Designing a minibinder for a DjlA N-terminal domain-containing protein

The surface this binder covers is mostly helical, with greasy patches set among charged side chains. It belongs to a co-chaperone DjlA N-terminal domain-containing protein from candidate-phylum bacteria, and the binder is a 73-residue chain with two helices. All structures and binding effects here are computed, not measured.

Target sequence: MSSKLPAALGRTYLRCLILMARADGKILPEEIDFINAQAELLGLEERVLWAEVPNDLSFVEAAAVSPETALQIIKDCIFLANADGEYSPNERELLELLCARLGIRQEAFERLEARLIGLWRLIDRMRETYRPPADQNKGDRDRAGRPPRS

Starting binder: NSSSESSEEEEKYEKKKRKLMKKAMPDLREKADEFLKKYSDLSDDEFDKMIQKEFYNFAKKKFEPYLDEVMSR

Folding the sequences together gives this model.
């Protein structure tokens, strides 16, 4: 998927991912792993330093991004925003601004958003439904995302 | 709210779930992209139905090999 991005667009893509991962003030190990893996696939790990990524969208140029790449950026940003099962207002606001910058209409973003969230919620429910057998009570399937009983 | 016993069991469980997701996620992401393209013309209601039917079956199949590994003790 991401391995087909041109190098110049790869930098913009990675910076968008990093900005999204920072948006809610919580960076999950899974988010770090994902971003680093994308950087390695693109051969850009050493060329995009997290500390140098702006806290705004100044690096995004709509004229330089194809519609396919814009959608790819948005799809993976939606994935990151939902990685911990919470989708903060700050993350959504950033996505709306990014879509506007990339020329993606609000209605198209909302369709894509709803569809990706639906897909990810299904995957998350399946993961939580399948539990290791041993020593565990089989009666509750939704506890995996929370600390144990109080 | 957590006890040390509960914390240890949860940590083992979370490690297994993270490993399961890490192994399955690349294929699931690729399929999700194909799904979005394949059904781009459906209404939202029709797309949701395809999620519950077609995407679910793909995802379930991807979890099966990892579930056998994770469920063993």
């Amino acid at each position: 998927m991401s391995s087909k991005l041109p190098a110049a667009l790869g930098r913009t893509y990675l910076r968008c991912l990093i900005l999204m991962a920072r948006a809610d003030g919580k960076i999950l190990p899974e988010e770090i792993d994902f971003i680093n893996a994308q950087a390695e696939l693109l051969g850009l790990e050493e060329r995009v330093l997290w500390a140098e990524v702006p806290n705004d969208l100044s690096f995004v140029e709509a004229a330089a991004v194809s519609p396919e790449t814009a959608l790819q950026i948005i799809k993976d940003c939606i994935f990151l925003a939902n990685a911990d099962g919470e989708y903060s207002p700050n993350e959504r606001e950033l996505l709306e601004l990014l879509c506007a910058r990339l020329g993606i209409r609000q209605e198209a973003f909302e369709r894509l958003e709803a569809r990706l969230i639906g897909l990810w919620r299904l995957i998350d429910r399946m993961r939580e439904t399948y539990r290791p057998p041993a020593d565990q009570n089989k009666g509750d399937r939704d506890r995996a995302g929370r600390p144990p009983r109080s | 709210n957590s006890s040390s016993e509960s914390s240890e069991e949860e940590e083992k469980y979370e490690k297994k779930k993270r490993k399961l997701m890490k192994k399955a996620m690349p294929d699931l992401r690729e399929k999700a992209d194909e799904f979005l393209k394949k059904y781009s013309d459906l209404s939202d209601d029709e797309f949701d139905k395809m999620i519950q039917k077609e995407f679910y079956n793909f995802a379930k199949k991807k979890f099966e090999p990892y579930l056998d590994e994770v469920m063993s003790r």

Each candidate makes one or more swaps in the running best, which at first is the starting binder.

1. Can a candidate with Glu10 to Leu, Arg29 to Lys and Ile51 to Thr out-bind the running best? Glu10 touches target Pro147, Arg29 lies on target Phe34 and Trp120 and pairs with Asp76, and Ile51 rests on target Gly118, Leu119 and Leu122. No, it is predicted to fall far short, with no reliable binding position. Polar threonine may suit Ile51's greasy site poorly, but no swap is isolated.

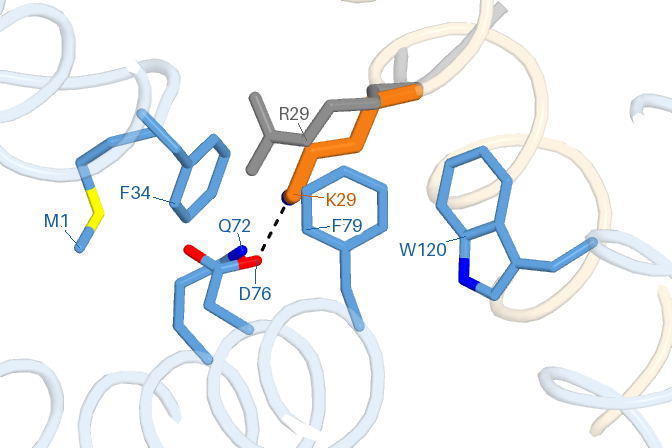
Arg29 to Lys near target Phe34, Asp76 and Trp120, with the old side chain gray, the new one orange and target residues blue. Only one of the repeated predictions is pictured each time, with dashes for its possible hydrogen bonds; some don't hold up in repeat predictions, and the text doesn't count them.

2. Can I order Asp33 to Glu, lengthening the first-helix acid that pairs with target Lys75, without worrying about losing binding? Yes, predicted binding holds steady, though the running best stays. The binder shifts: Glu33 hydrogen-bonds to target Gln72 and nears the like-charged Asp76, while binder Tyr66 meets target Tyr130. Gains and losses may cancel.

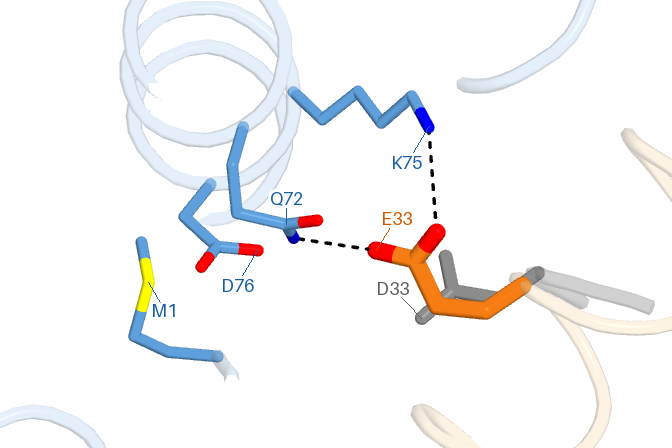
Asp33 to Glu beside target Gln72, Lys75 and Asp76.

3. With Lys16 to Arg, Arg18 to Val and Asp33 to Glu, is binding tightened or loosened? Lys16 has no lasting contact, Arg18 forms a salt bridge with the target's Asp33, and the binder's own Asp33 pairs with target Lys75. Greatly loosened, by the look of the prediction, which finds no dependable fit. Since Glu33 alone is tolerated, suspicion falls on the other swaps, especially the loss of Arg18's charge.

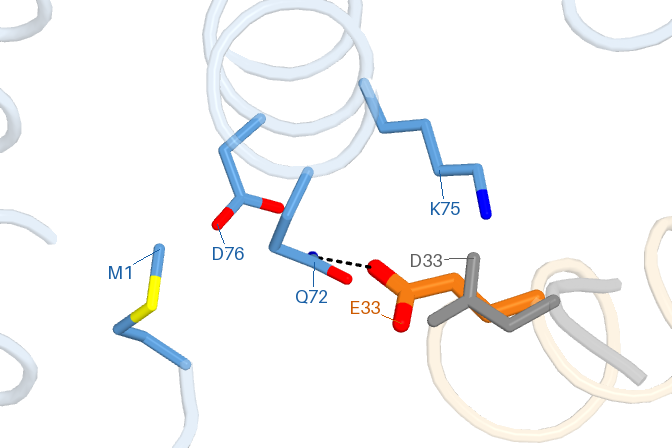
Asp33 to Glu with target Gln72, Lys75 and Asp76.

4. Does Asn1 to Gly, at a loose end with no regular target contact, make a weaker or stronger partner? Apparently neither, as modelled. Glycine stays clear of the target too, which probably explains the tie, and the swap is not kept.

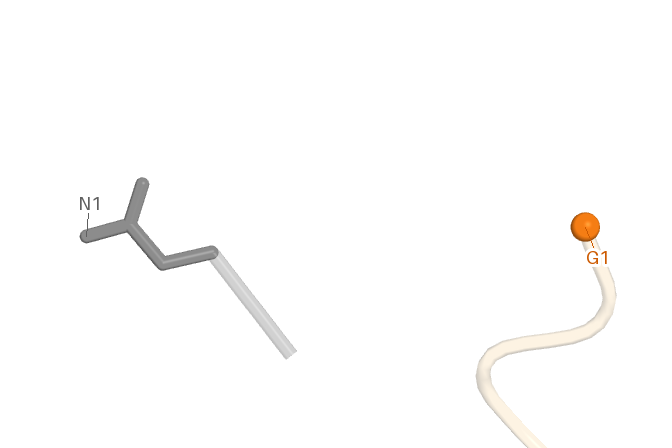
Asn1 to Gly, with the old binder laid onto the new pose and no target residue close enough to draw.

5. Can Arg18 to Val, Arg29 to Phe and Met71 to Val together beat the running best? The arginines pair with target Asp33 and Asp76, Arg29 also covers Phe34 and Trp120, and Met71 rests on target Pro132 and Pro133. No, the candidate is predicted to do far worse, and its placement is uncertain. Neither valine nor phenylalanine can form a salt bridge, a plausible cause, though the shorter side chain at 71 may contribute.

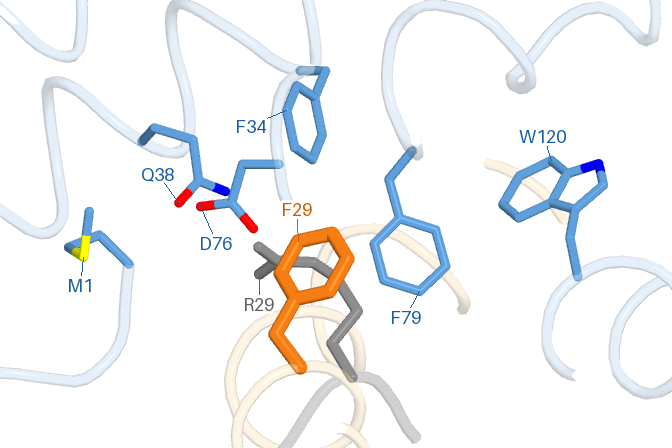
Arg29 to Phe near target Phe34, Asp76, Phe79 and Trp120.

6. Can I safely order Leu28 to Asn with Leu36 to Ile? Both sit in the first helix, Leu28 against target Ile123 and Leu36 among target Leu112, Arg115, Leu116 and Leu119. No, predicted binding drops steeply, and no convincing complex emerges. Asparagine puts a polar group on a greasy surface, and isoleucine branches closer to the backbone than leucine; either could spoil the fit.

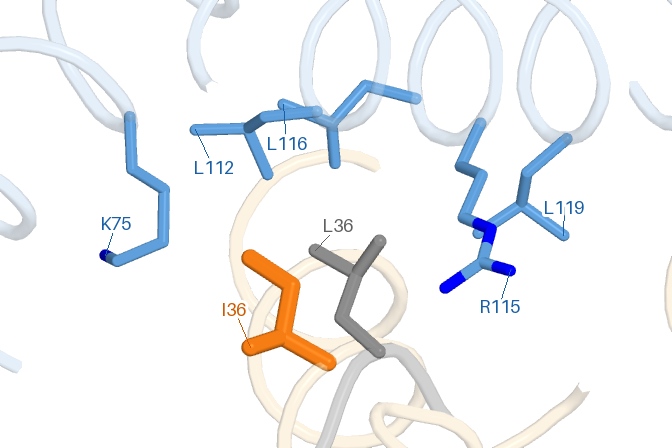
Leu36 to Ile among target Leu112, Arg115, Leu116 and Leu119.

7. Do Glu10 to Val, Met25 to Val and Arg73 to Ile tighten or loosen binding? Glu10 touches target Pro147, Met25 reaches target Phe79 and Trp120, and the terminal Arg73 grazes target Ala134. They loosen it, the model suggests. The binder moves, and none of the new side chains holds a contact. Valine may be too short to reach the rings that methionine does, although the other swaps could share the blame.

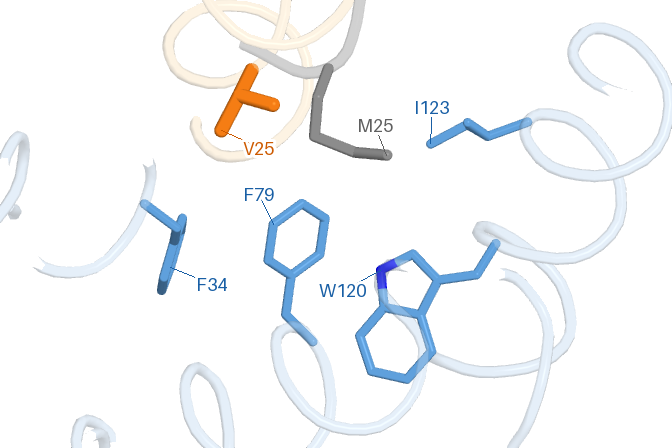
Met25 to Val near target Phe34, Phe79, Trp120 and Ile123.

8. Is a candidate with Ser6 to Lys and Ser40 to Val a weaker or stronger partner? Ser6 is off the interface, while Ser40, in the loop between the helices, makes a backbone hydrogen bond to target Arg111. Neither, according to the prediction, so the running best stands. Lys6 finds no partner and Val40 keeps the bond, presumably because a backbone contact depends little on the side chain.

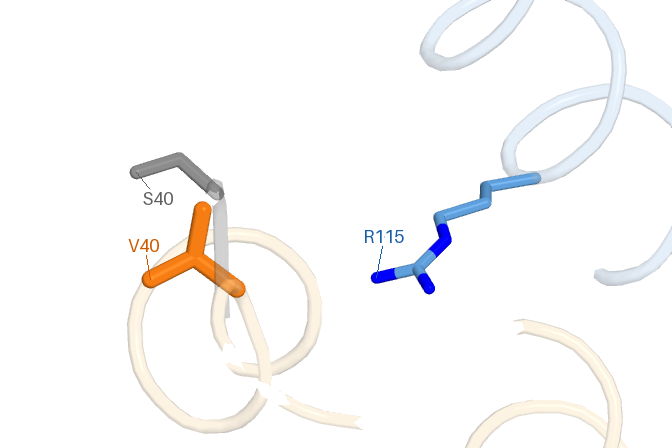
Ser40 to Val near target Arg115.

9. Can Phe47 to Asp, replacing a second-helix ring that lies against target Arg115, improve on the running best? No, predicted binding is much poorer, with no trustworthy arrangement of the chains. An acid beside arginine sounds attractive, but binder Asp44 already supplies one. The ring's broad nonpolar face is probably what this spot needs.

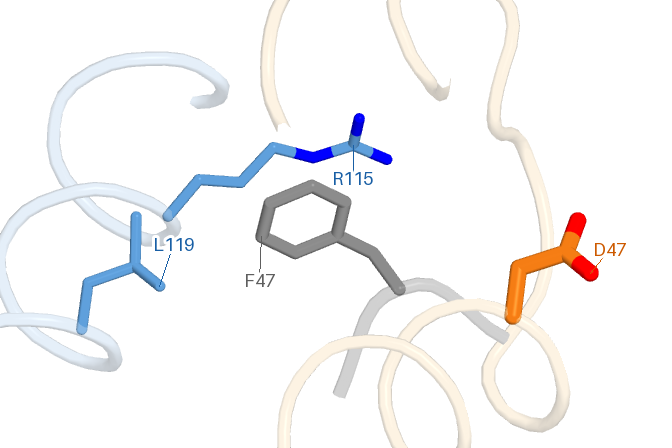
Phe47 to Asp near target Arg115 and Leu119, with the variant laid onto the earlier design's pose.

10. Can I order Arg29 to Lys alone without risking binding, given that the arginine covers target Phe34 and Trp120 and pairs with Asp76? Yes, binding is expected to improve, and this becomes the running best. Lys29 keeps the salt bridge and lies on Phe34 and Phe79. As the binder shifts, its Met21 gains target Trp120 and its Met25 gains Phe34, while its Asp33 loses Lys75. The slimmer positive side chain may let the helix settle better. The first candidate's loss therefore probably involves its swaps at 10 or 51.

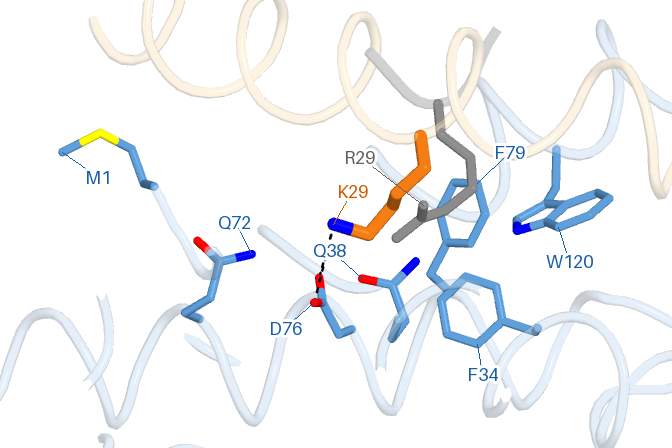
Arg29 to Lys among target Phe34, Asp76, Phe79 and Trp120.

11. With Asp33 to Lys, Gln52 to Leu and Leu67 to Tyr, does binding tighten or loosen? Binder Asp33 now hydrogen-bonds to target Gln72 near Asp76, Gln52 brushes target Leu122 and Arg125, and Leu67 rests on target Tyr130. It loosens sharply in the prediction, leaving no credible binding position. Lys33 might be repelled by target Lys75, or Tyr67 might crowd its site; these causes cannot be separated.

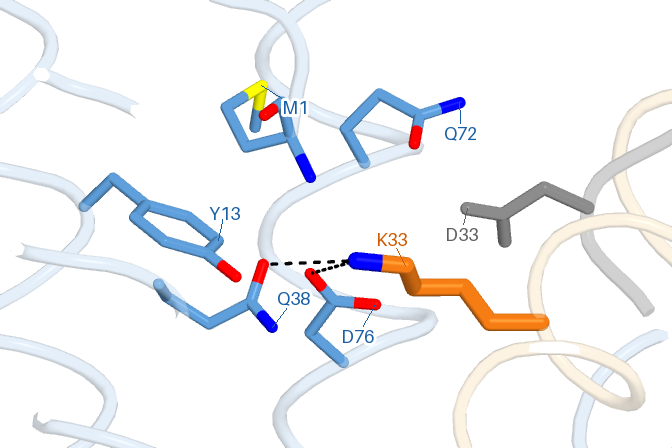
Asp33 to Lys near target Gln72 and Asp76.

12. Do Arg18 to Glu and Met25 to Gln give a weaker or stronger partner? Arg18 touches target Pro29 and Glu30 and pairs with target Asp33, while Met25 nestles against target Phe34, Phe79 and Trp120. Far weaker, it appears from the model, which cannot place the binder with confidence. Glu18 would face acids and Gln25 would bring a polar amide to an aromatic patch, so both are plausible causes.

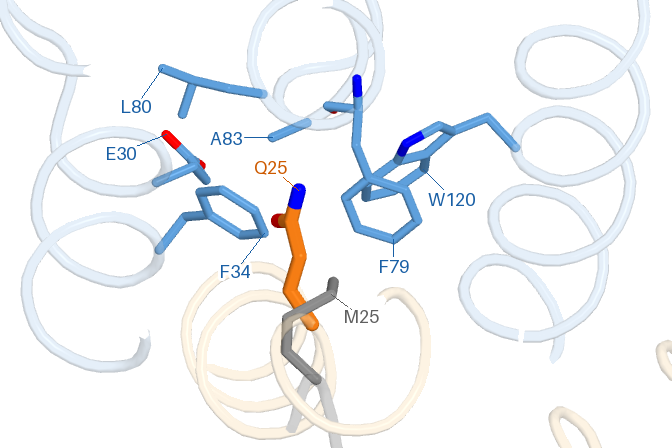
Met25 to Gln near target Phe34, Phe79 and Trp120, with the variant laid onto the earlier design's pose.

13. Can a candidate with Ser3 to Gln, Tyr13 to Trp and Phe55 to Leu out-bind the running best? Ser3 has no regular contact, Tyr13 hydrogen-bonds to target Glu128 and touches Tyr130, Arg131 and Pro132, and Phe55 covers target Leu119, Leu122 and Ile123. No, it trails badly in the prediction and has no dependable fit. Tryptophan lacks tyrosine's hydroxyl and leucine fills less space than phenylalanine, either of which might matter.

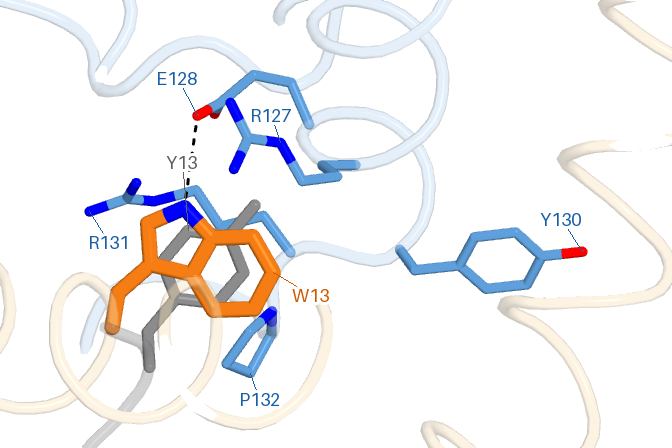
Tyr13 to Trp beside target Glu128, Tyr130, Arg131 and Pro132.

14. Can I order Glu64 to Lys with Pro65 to Lys, both at second-helix positions with no lasting target contact, without losing binding? Yes, predicted binding improves greatly, making this the running best. Lys64 lies against target Tyr130, while Lys65 stays off the target. Binder Asp33 regains target Lys75, though Lys17 loses its salt bridge to target Glu128. The new ring contact may help, as may removing a helix-disrupting proline, but neither swap is tested alone.

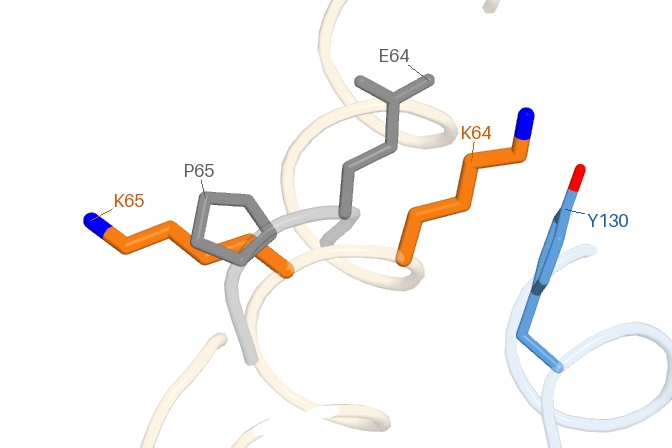
Glu64 to Lys and Pro65 to Lys, with target Tyr130.

15. With Phe63 to Leu, where the ring spans target Ile123, Met126, Arg127 and Tyr130, is binding tightened or loosened? Loosened, going by the prediction. Leu63 reaches only Met126, and contacts gained by binder Lys17 and Lys60 do not make up the difference. The site seems to need the ring's breadth as well as its greasiness.

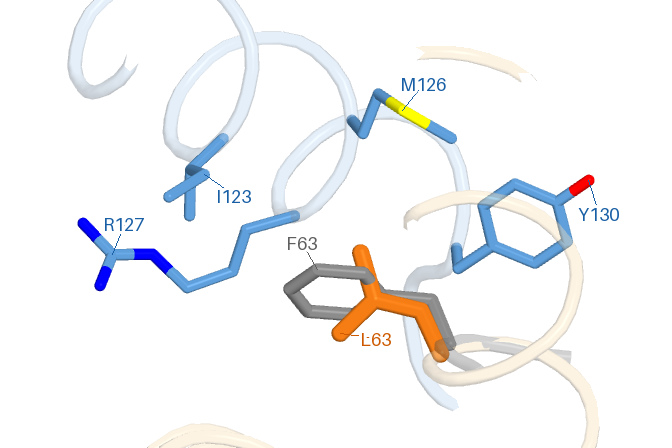
Phe63 to Leu among target Ile123, Met126, Arg127 and Tyr130.

16. Is a candidate with Glu14 to Asp, Lys29 to Ile and Glu30 to Asp a weaker or stronger partner? Neither binder glutamate holds a contact, while Lys29 lies on target Phe34 and Phe79 and pairs with Asp76, close to Lys75. Weaker, the model indicates. Ile29 still touches both rings but cannot form the salt bridge, and the new Asp30 only grazes target Met1 and Ser2. The missing charge is a likely cause, though aspartate also favors helices less than glutamate does.

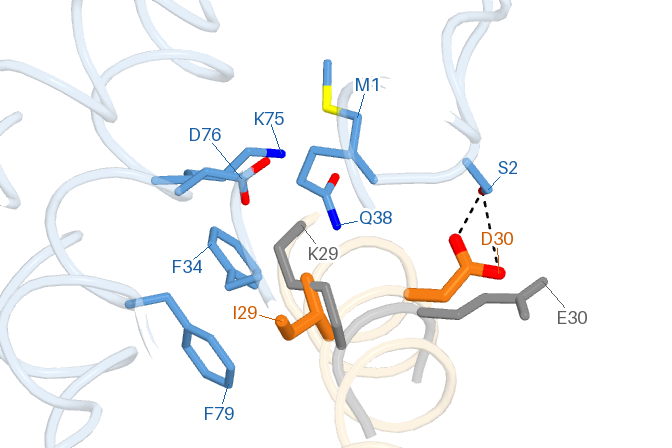
Lys29 to Ile and Glu30 to Asp, with target Met1, Ser2, Phe34, Asp76 and Phe79.

17. Can Lys17 to Glu, Pro26 to Gln and Tyr56 to Gly together beat the running best? Lys17 touches target Pro132, Pro26 has no regular contact, and Tyr56 rests on target Leu122 and Met126. Yes, they are predicted to, and all three carry forward. Glu17 sits near the like-charged target Asp135, Gln26 skims target Ala37, and Gly56 scarcely reaches Leu122, which hardly explains a gain. Elsewhere binder Met25, Phe35 and Ala59 pick up target Ile123, Leu119 and Met126, respectively, as some other contacts lapse. Removing proline from the first helix may help, but that is untested alone.

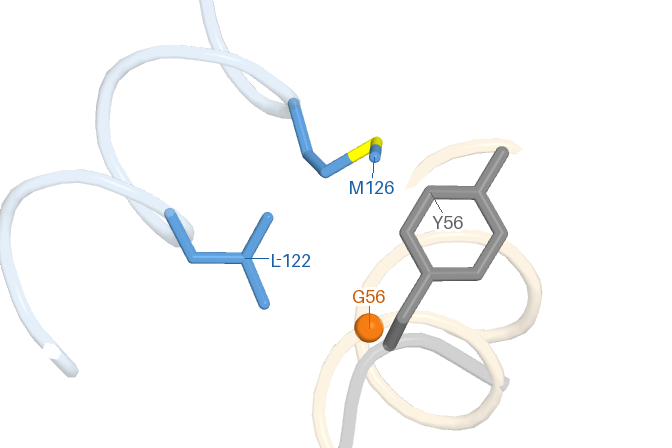
Tyr56 to Gly beside target Leu122 and Met126.

18. Can I order Lys60 to Ala with Met71 to Phe without worry, when Lys60 touches target Tyr130 and Met71 touches target Pro133? No, predicted binding drops, so the running best stays. Both new side chains keep the same partners, and the contacts leave the loss unexplained.

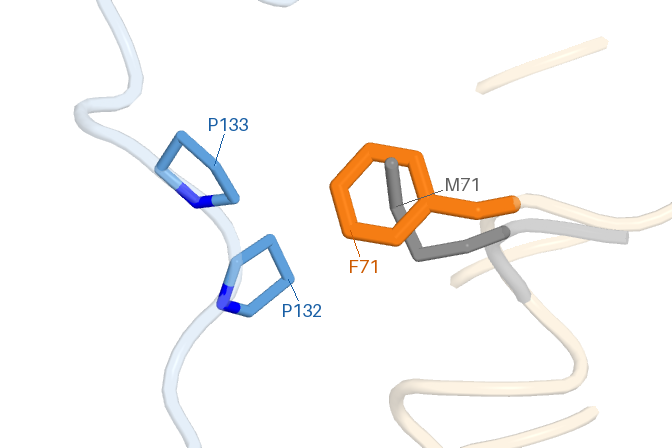
Met71 to Phe beside target Pro132 and Pro133.

The overall best is candidate 17, which carries Lys17 to Glu, Pro26 to Gln, Arg29 to Lys, Tyr56 to Gly, Glu64 to Lys and Pro65 to Lys. It is predicted to bind far better than the starting binder, with a confidently modelled interface.

Final binder: NSSSESSEEEEKYEKKERKLMKKAMQDLKEKADEFLKKYSDLSDDEFDKMIQKEFGNFAKKKFKKYLDEVMSR

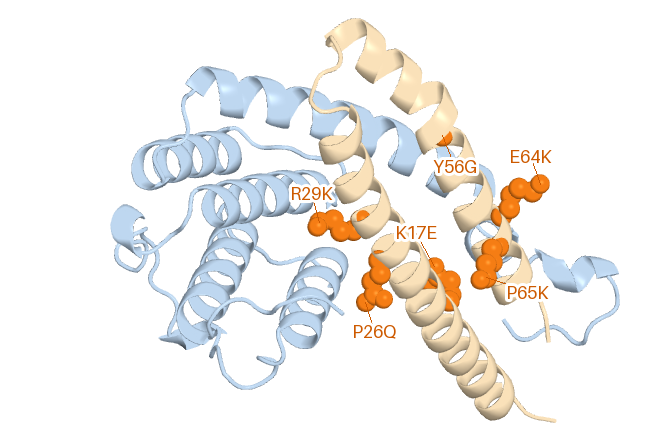
The final complex, with the target pale blue, the binder pale orange and side chains that differ from the start as orange spheres.

What does this target want from a binder? The predictions favor nonpolar side chains along the target helix from Leu112 to Tyr130, supplied by binder Met25, Leu36, Phe47, Ile51, Phe55 and Phe63. The case is clearest for the rings at 47 and 63, each tested alone; evidence for the rest comes from combined swaps.

Around that strip, they favor matched charges: binder Lys29 for target Asp76, with its stem against Phe34 and Phe79, binder Arg18 for target Asp33, and binder acids at 33 and 44 near target Lys75 and Arg115. Lysines at 64 and 65 and helices freed of proline also accompany predicted gains, while positions 1, 6 and 40 tolerate the swaps tried. The predictions argue against shrinking the nonpolar anchors, making them polar, or removing the positive charge at 18 or 29.